# Side-chain changes in a nanobody designed against a Bacillota acyl carrier protein

Target, acyl carrier protein from Bacillota: MTFDKLKAIIVEQFDVDEALVTPEADMQEDLGIDSLDVVDLIVIISEEFDIEIPDEAVDNIKTVGDIVAYIDSQQAE

Starting binder, a nanobody (VHH): EVQLVESGGGQVETGGSLRLSCQASGSGVDRYAFAWFRQRPGKEREFVATISARGDETTYGSSVKGRFTISRDNAKSTVYLQMNSLKPEDTAVYYCYAFLVGGHSWGQGTQVTVSS

In silico complex, binder last:
């Protein structure tokens, strides 16, 4: 599942408590992941899910749920 | 953009079952993924379950896995949470949460009380 894979990436990459990774969690305020960390995460996600995430989409990403929703929208065929 | 109304809460004994409903209205409901959160007395809001926009992927919090089931009926614009084997620690206000890129909405919550 997209959410499960994303959660595993976030936990492993940033050593974040798994329980804090929820769809409503704010990347910066709740998980402590700053804007540079988000860029690193986007690179990993782009490779893992074989998608492209343009800068304009990155600007709209604030929560874990935003990332899940974006990935799902790109993999809908 | 979407409005959410939870229902189905109430009082139930330990070991009992309850089904919550979240009725969504507004534009583009079928594009939203949904989640249930709960807030137990004196605790922060915690994740319960999430379901993808298409309804084909679900994930559960560790404390409810195997006991709760999230589902959705797109024809009725409704998301459900089937709660089985209820315990007193499941007592909480349960909130429906809808999300897509750039947008989210919370419901106002429905109280679930599990007595011993």
């Amino acid at each position: 599942m997209t959410f499960d894979k994303l959660k595993a990436i976030i936990v492993e990459q940033f050593d974040v408590d798994e329980a804090l990774v929820t769809p409503e969690a704010d990347m910066q305020e709740d998980l402590g992941i700053d804007s540079l960390d988000v860029v690193d995460l986007i690179v990993i996600i782009s490779e893992e899910f074989d998608i492209e995430i343009p800068d304009e989409a990155v600007d709209n990403i604030k929560t874990v749920g935003d990332i899940v929703a974006y990935i799902d929208s790109q993999q809908a065929e | 953009e979407v409005q959410l109304v939870e229902s189905g809460g109430g009082q139930v004994e330990t070991g009992g079952s309850l089904r919550l409903s979240c009725q969504a209205s507004g534009s583009g409901v079928d594009r939203y993924a949904f989640a249930w959160f709960r807030q137990r007395p004196g605790k922060e809001r915690e994740f319960v379950a999430t379901i993808s926009a298409r309804g084909d992927e679900t994930t559960y919090g560790s404390s409810v896995k195997g006991r709760f089931t999230i589902s959705r009926d797109n024809a009725k614009s409704t998301v459900y949470l089937q709660m089985n084997s209820l315990k007193p620690e499941d007592t909480a206000v349960y909130y429906c949460y809808a999300f897509l890129v750039g947008g989210h909405s919370w419901g106002q919550g429905t109280q679930v009380t599990v007595s011993s």

The starting binder covered the target's N-terminal residues Met1 to Asp4, the loop from Thr22 to Glu24, and a helical stretch from Gly65 to Asp72. Its framework residues Phe37, Phe47 and Trp106 lay against the loop, CDR2 met the N-terminus, and CDR3 reached from the loop to the helical stretch.

All structures and binding changes described here were predicted computationally, and none was observed experimentally. Each mutant was built on the baseline, the best design up to that point, and compared with it. Nanobody residues are numbered sequentially along the chain.

## Y97K

The binder's Tyr97, in CDR3, packed against target Pro23 and Glu24. The Y97K mutant was predicted to be a worse binder than the baseline and was dropped. It had no reliable pose. Although lysine could in principle pair with Glu24, it probably could not replace the flat surface of the ring.

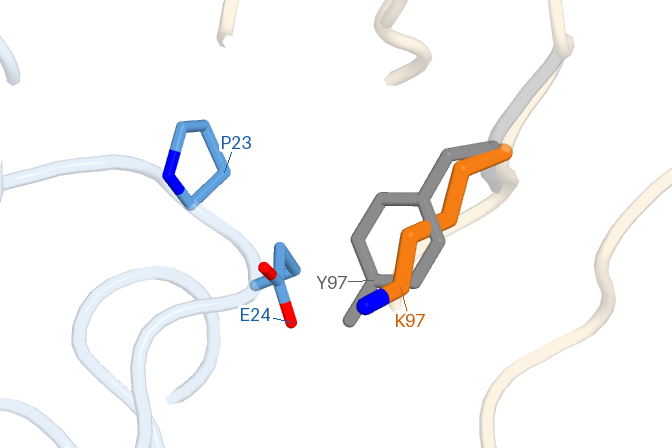
Y97K overlaid on the baseline pose near Pro23 and Glu24, with the old side chain gray, the new one orange and target residues blue. Dashes in these pictures mark polar contacts in a single prediction; the text goes by what most predictions agree on, which may be fewer bonds.

## R54H

Arg54, in CDR2, only grazed target Asp72. With R54H applied, predicted binding went down, and the change was discarded. No dependable pose emerged. Histidine is shorter and mostly neutral, so it may have lost a longer-range attraction to this acidic target.

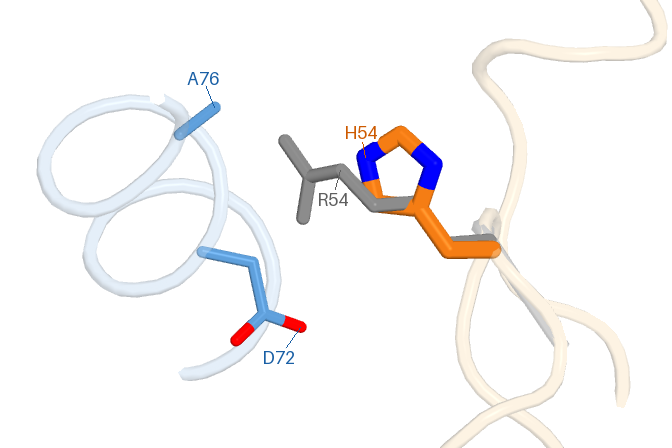
R54H overlaid on the baseline pose near target Asp72 and Ala76.

## Y97R

Arginine replaced the Tyr97 ring that rested on target Pro23 and Glu24. Against the baseline, Y97R likely lost on binding and was not kept. Its placement was uncertain. As with lysine, a flexible positive side chain seemed a poor substitute for a ring against proline.

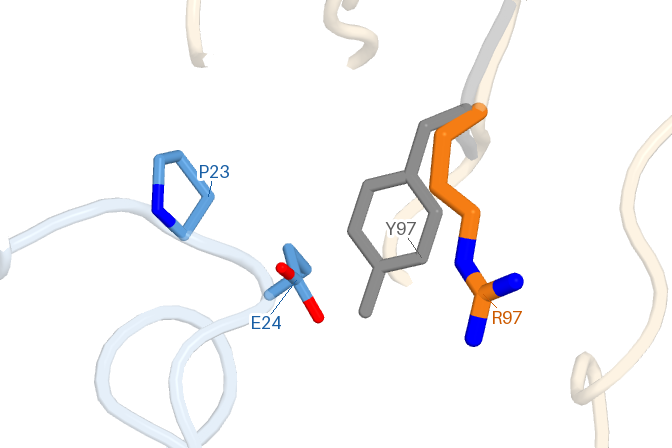
Y97R overlaid on the baseline pose near target Pro23 and Glu24.

## F99Y+V101T

In CDR3, Phe99 packed on target Pro23 and Gly65, and Val101 on target Ala69 and Tyr70. Given F99Y+V101T, the nanobody was expected to bind worse, so the baseline stood. The mutant could not be placed with confidence. Both changes added a hydroxyl at a largely nonpolar contact, where shedding water can be costly, but this mutant could not separate their effects.

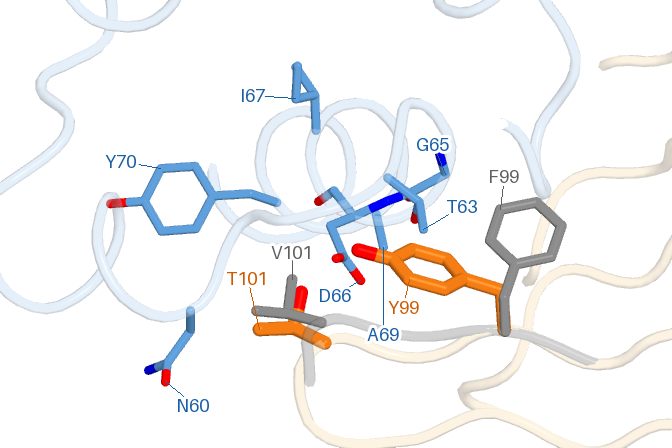
F99Y+V101T overlaid on the baseline pose near target residues including Gly65, Asp66, Ala69 and Tyr70.

## Y97R+G102N

Tyr97 lay on target Pro23 and Glu24, while the backbone of Gly102, also in CDR3, hydrogen-bonded to target Asp66. The pair appeared unfavorable to predicted binding and was set aside. No trustworthy pose was found. Y97R had already fared worse alone, so the effect of asparagine remained unknown.

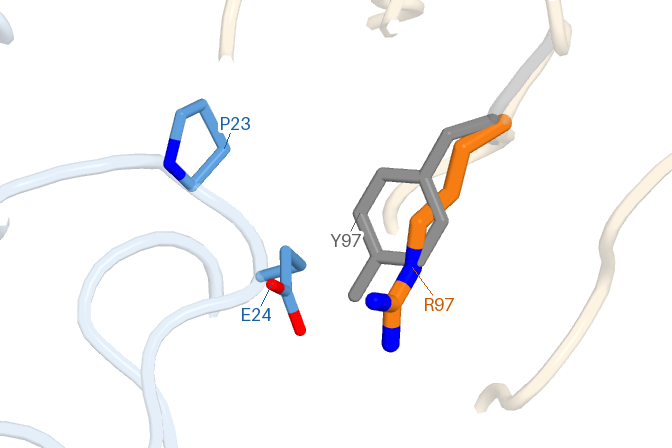
The Y97R change of this mutant overlaid on the baseline pose near target Pro23 and Glu24.

## F99H

Histidine replaced Phe99, which contacted target Pro23 and Gly65. With F99H in place, the target was predicted to be engaged less well, and phenylalanine stayed. The pose was unresolved. A smaller, more polar ring presumably covered this nonpolar patch less effectively.

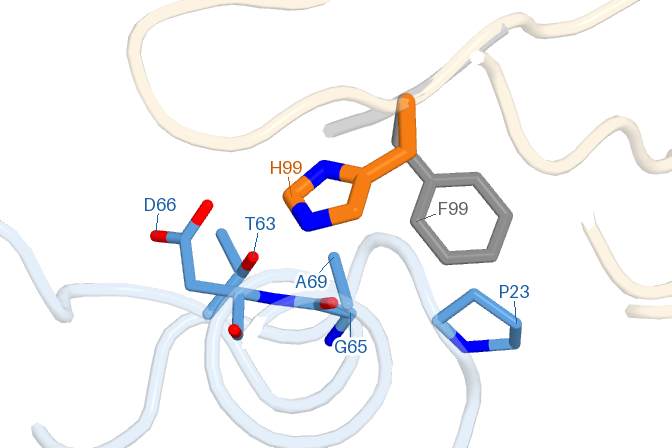
F99H overlaid on the baseline pose near target Pro23, Thr63, Gly65, Asp66 and Ala69.

## S52N+F99Y

Ser52, in CDR2, lay at the fringe of target Asp72, and Phe99 sat on target Pro23 and Gly65. This mutant was predicted to be a better binder and became the baseline.

Asn52 remained marginal, whereas Tyr99 kept both contacts and also reached target Val68. The extended packing was a plausible cause, although neither change was tested alone. The result also cast suspicion on V101T in the earlier F99Y+V101T mutant.

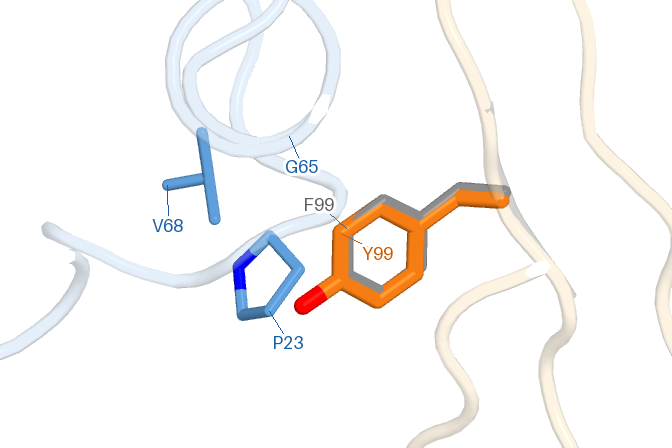
F99Y beside target Pro23, Gly65 and Val68.

## D56G

Asp56, in CDR2, made no lasting contact with the target. When D56G was applied, computed binding fell sharply, and the change was rejected. There was no reliable pose, and contacts did not explain the loss. Glycine may have loosened the loop, particularly next to the binder's existing Gly55.

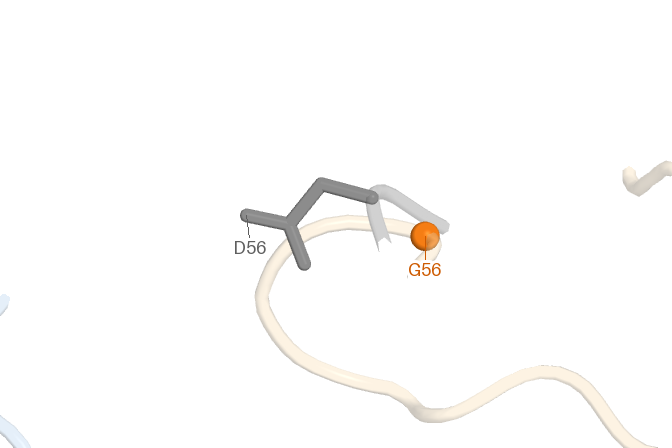
D56G overlaid on the baseline pose, with no target residue close enough to be drawn.

## D56N+L100T+G103R

Asp56 had no stable partner. In CDR3, Leu100 brushed target Asp66 and Ala69, and Gly103 brushed Asp66. Against the baseline, the triple mutant likely won on binding, and all three changes were carried forward.

The new residues stayed just as peripheral, but the binder's unchanged Arg54 gained a hydrogen bond to the backbone of target Asp72. Removing a negative charge and adding a positive one may also have suited the acidic surface. No individual change could be credited.

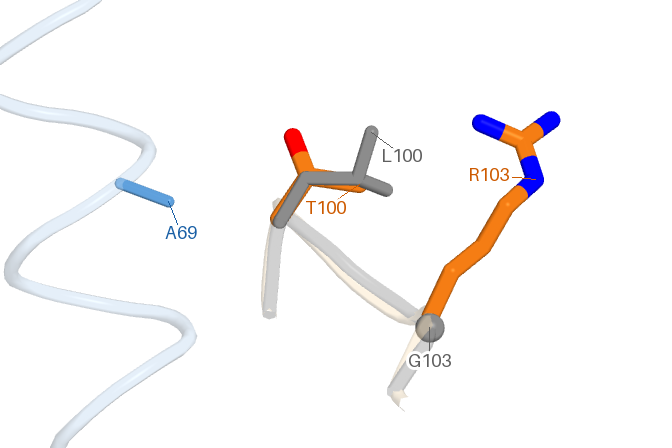
L100T and G103R with target Ala69.

## N52R+A53R+G102W

Asn52 and Ala53, in CDR2, made only glancing contact with target Asp72, and the Gly102 backbone bonded to target Asp66. Given these changes, the nanobody was expected to bind far worse, and none was kept. No convincing pose was obtained. Three bulky side chains may have crowded the interface or distorted the loops, outweighing any benefit of added positive charge.

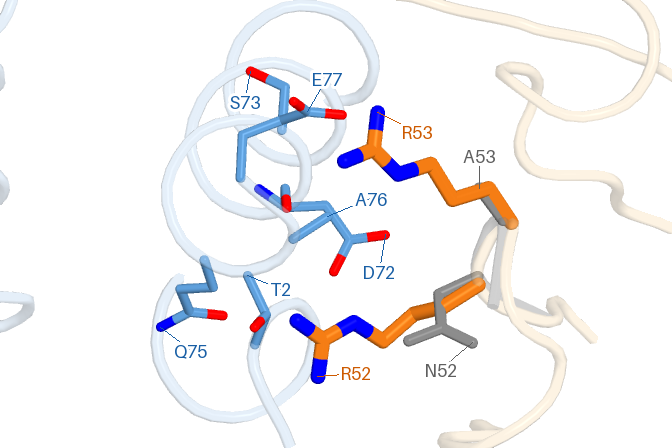
N52R and A53R overlaid on the baseline pose near target residues including Thr2, Asp72, Gln75 and Glu77.

## T58S

Thr58, in CDR2, lightly touched target Met1 and Asp4. T58S seemed about inconsequential for predicted binding, and the baseline was unchanged. Ser58 grazed only Met1, and the binder's Glu57 lost one hydrogen bond to target Thr2. Neither that bond nor the threonine methyl appeared to matter much.

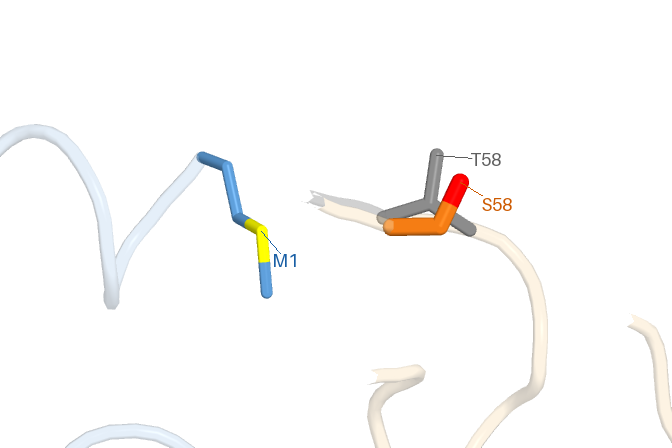
T58S beside target Met1.

## R54N+T59L+T100N

Arg54 by then hydrogen-bonded to the backbone of target Asp72 and Gln75 and packed on Ala76. Thr59, in CDR2, packed on target Phe3 and Asp4 and hydrogen-bonded to the latter, while Thr100 skimmed target Asp66 and Ala69.

With these changes in place, modelled engagement was far worse, and the mutant was dropped. It lacked a dependable pose. Asparagine has neither the reach nor the charge of arginine, and the leucine side chain cannot hydrogen-bond, so either loss could have contributed.

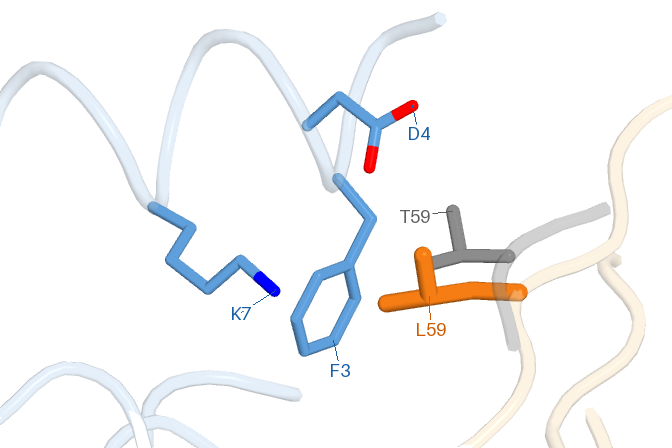
T59L near target Phe3, Asp4 and Lys7.

## A35S+R54K+T58P

Ala35, in CDR1, was a marginal neighbor of target Pro23, as Thr58 was of target Met1 and Asp4. Arg54 bonded to the target backbone at Asp72 and Gln75 and lay on Ala76. The mutant was predicted to be a worse binder and was not retained.

Ser35 stayed marginal, and Pro58 had no steady contact. Lys54 still packed on Ala76 but made neither hydrogen bond, suggesting that charge alone could not replace arginine's branched set of donors. Proline may also have strained CDR2.

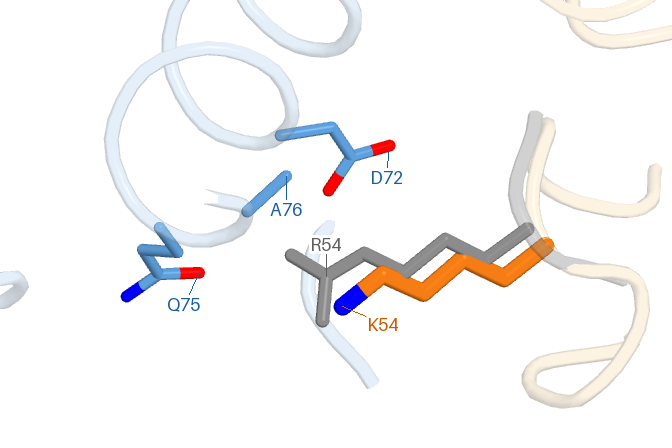
R54K near target Asp72, Gln75 and Ala76.

## E57D

Glu57, in CDR2, packed on target Met1 and hydrogen-bonded to both the backbone and side chain of target Thr2, while lying near the like-charged target Asp72. With E57D applied, predicted binding went up, and this mutant became the baseline.

Asp57 kept the packing and backbone bond, lost the side-chain bond, and remained near Asp72. The contacts therefore did not account for the gain, though a shorter side chain may have paid less to be held in position.

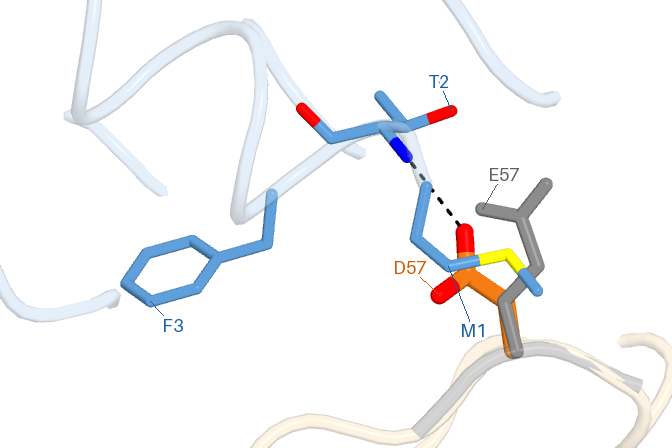
E57D beside target Met1, Thr2 and Phe3.

## A33S

Ala33, in CDR1, had no consistent target contact. Against the baseline, A33S likely tied on binding and was not adopted. Ser33 came just within reach of target Asp72, apparently too loosely to matter.

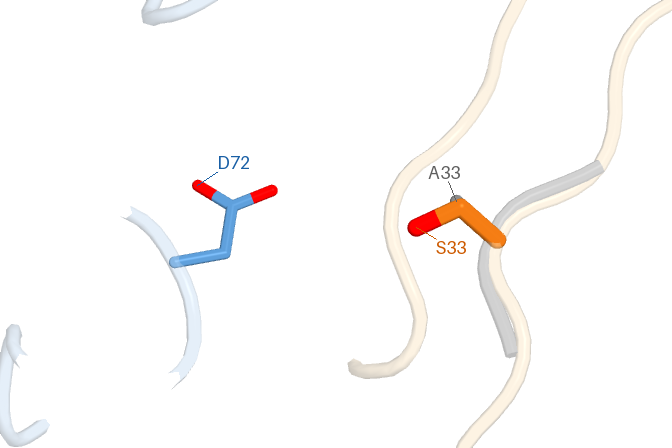
A33S near target Asp72.

## T50D+D57L

Thr50, in CDR2, packed on target Phe3. Asp57 lay on target Met1, near Asp72, and bonded to the Thr2 backbone. Given T50D+D57L, the nanobody was expected to bind far worse, so the baseline stood.

No reliable pose was found. Leucine removed a like charge but also a hydrogen-bond acceptor, and aspartate brought a charge to a nonpolar contact. Either could have caused the loss.

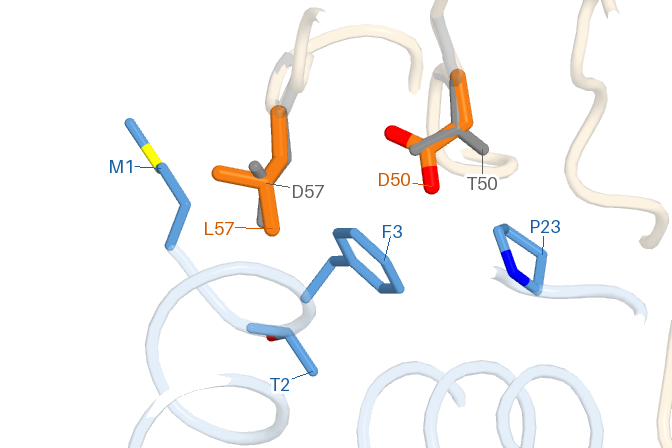
T50D and D57L overlaid on the baseline pose near target Met1, Thr2, Phe3 and Pro23.

## N52I+Y97W+Y99R

Asn52 grazed target Asp72, Tyr97 packed on target Pro23 and Glu24, and Tyr99 covered target Pro23, Gly65 and Val68. The combination appeared strongly unfavorable to predicted binding and was discarded.

Its placement was uncertain. Arginine probably suited the nonpolar patch poorly, and tryptophan may have been too large, but no change was isolated.

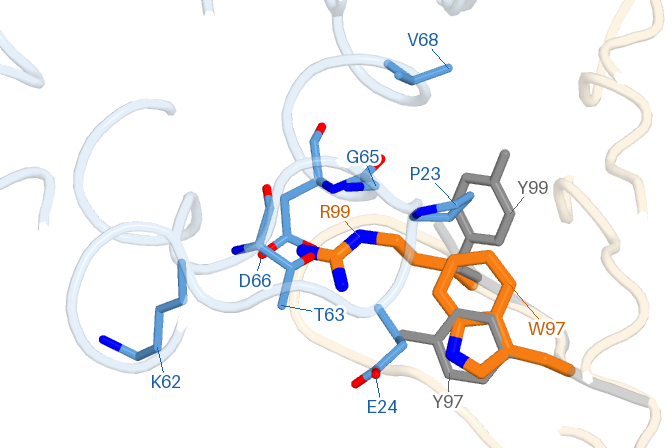
Y97W and Y99R overlaid on the baseline pose near target residues including Pro23, Glu24, Gly65 and Val68.

## The final design

The best design overall carried S52N+D56N+E57D+F99Y+L100T+G103R. It was predicted to bind far better than the starting nanobody, with moderate confidence in the modelled interface. Its Arg54 formed a salt bridge with target Asp72 and a hydrogen bond to that residue's backbone.

Final binder: EVQLVESGGGQVETGGSLRLSCQASGSGVDRYAFAWFRQRPGKEREFVATINARGNDTTYGSSVKGRFTISRDNAKSTVYLQMNSLKPEDTAVYYCYAYTVGRHSWGQGTQVTVSS

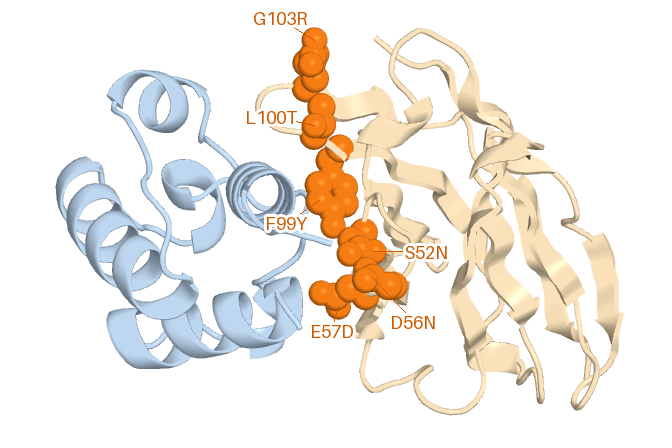
The whole final complex, with the target pale blue, the binder pale orange and side chains that differ from the start as orange spheres.

## What the predictions favored

The predictions favored aromatic cover for the target's Thr22 to Glu24 loop, supplied by binder Tyr97 and Tyr99 and by the unvaried Phe37, Phe47 and Trp106. Tyr99 extended this packing to target Gly65 and Val68. Binder Val101 against target Ala69 and Tyr70, and Gly102 bonding to target Asp66, were best left in place, although both were changed only in combinations.

At the edges, the preferred binder side chains were arginine at 54, for target Asp72, and a short hydrogen-bond acceptor, aspartate at 57, for the target Thr2 backbone. The threonines at binder positions 50 and 59 remained against target Phe3.

The predictions argued against lysine or arginine at binder position 97, histidine at 54 or 99, and glycine at 56. More tentatively, they disfavored bulk at 52, 53 and 102 and charge at 50 or 99. Despite the target's acidity, added positive charge accompanied a predicted gain only at the periphery, and never when it displaced an aromatic ring.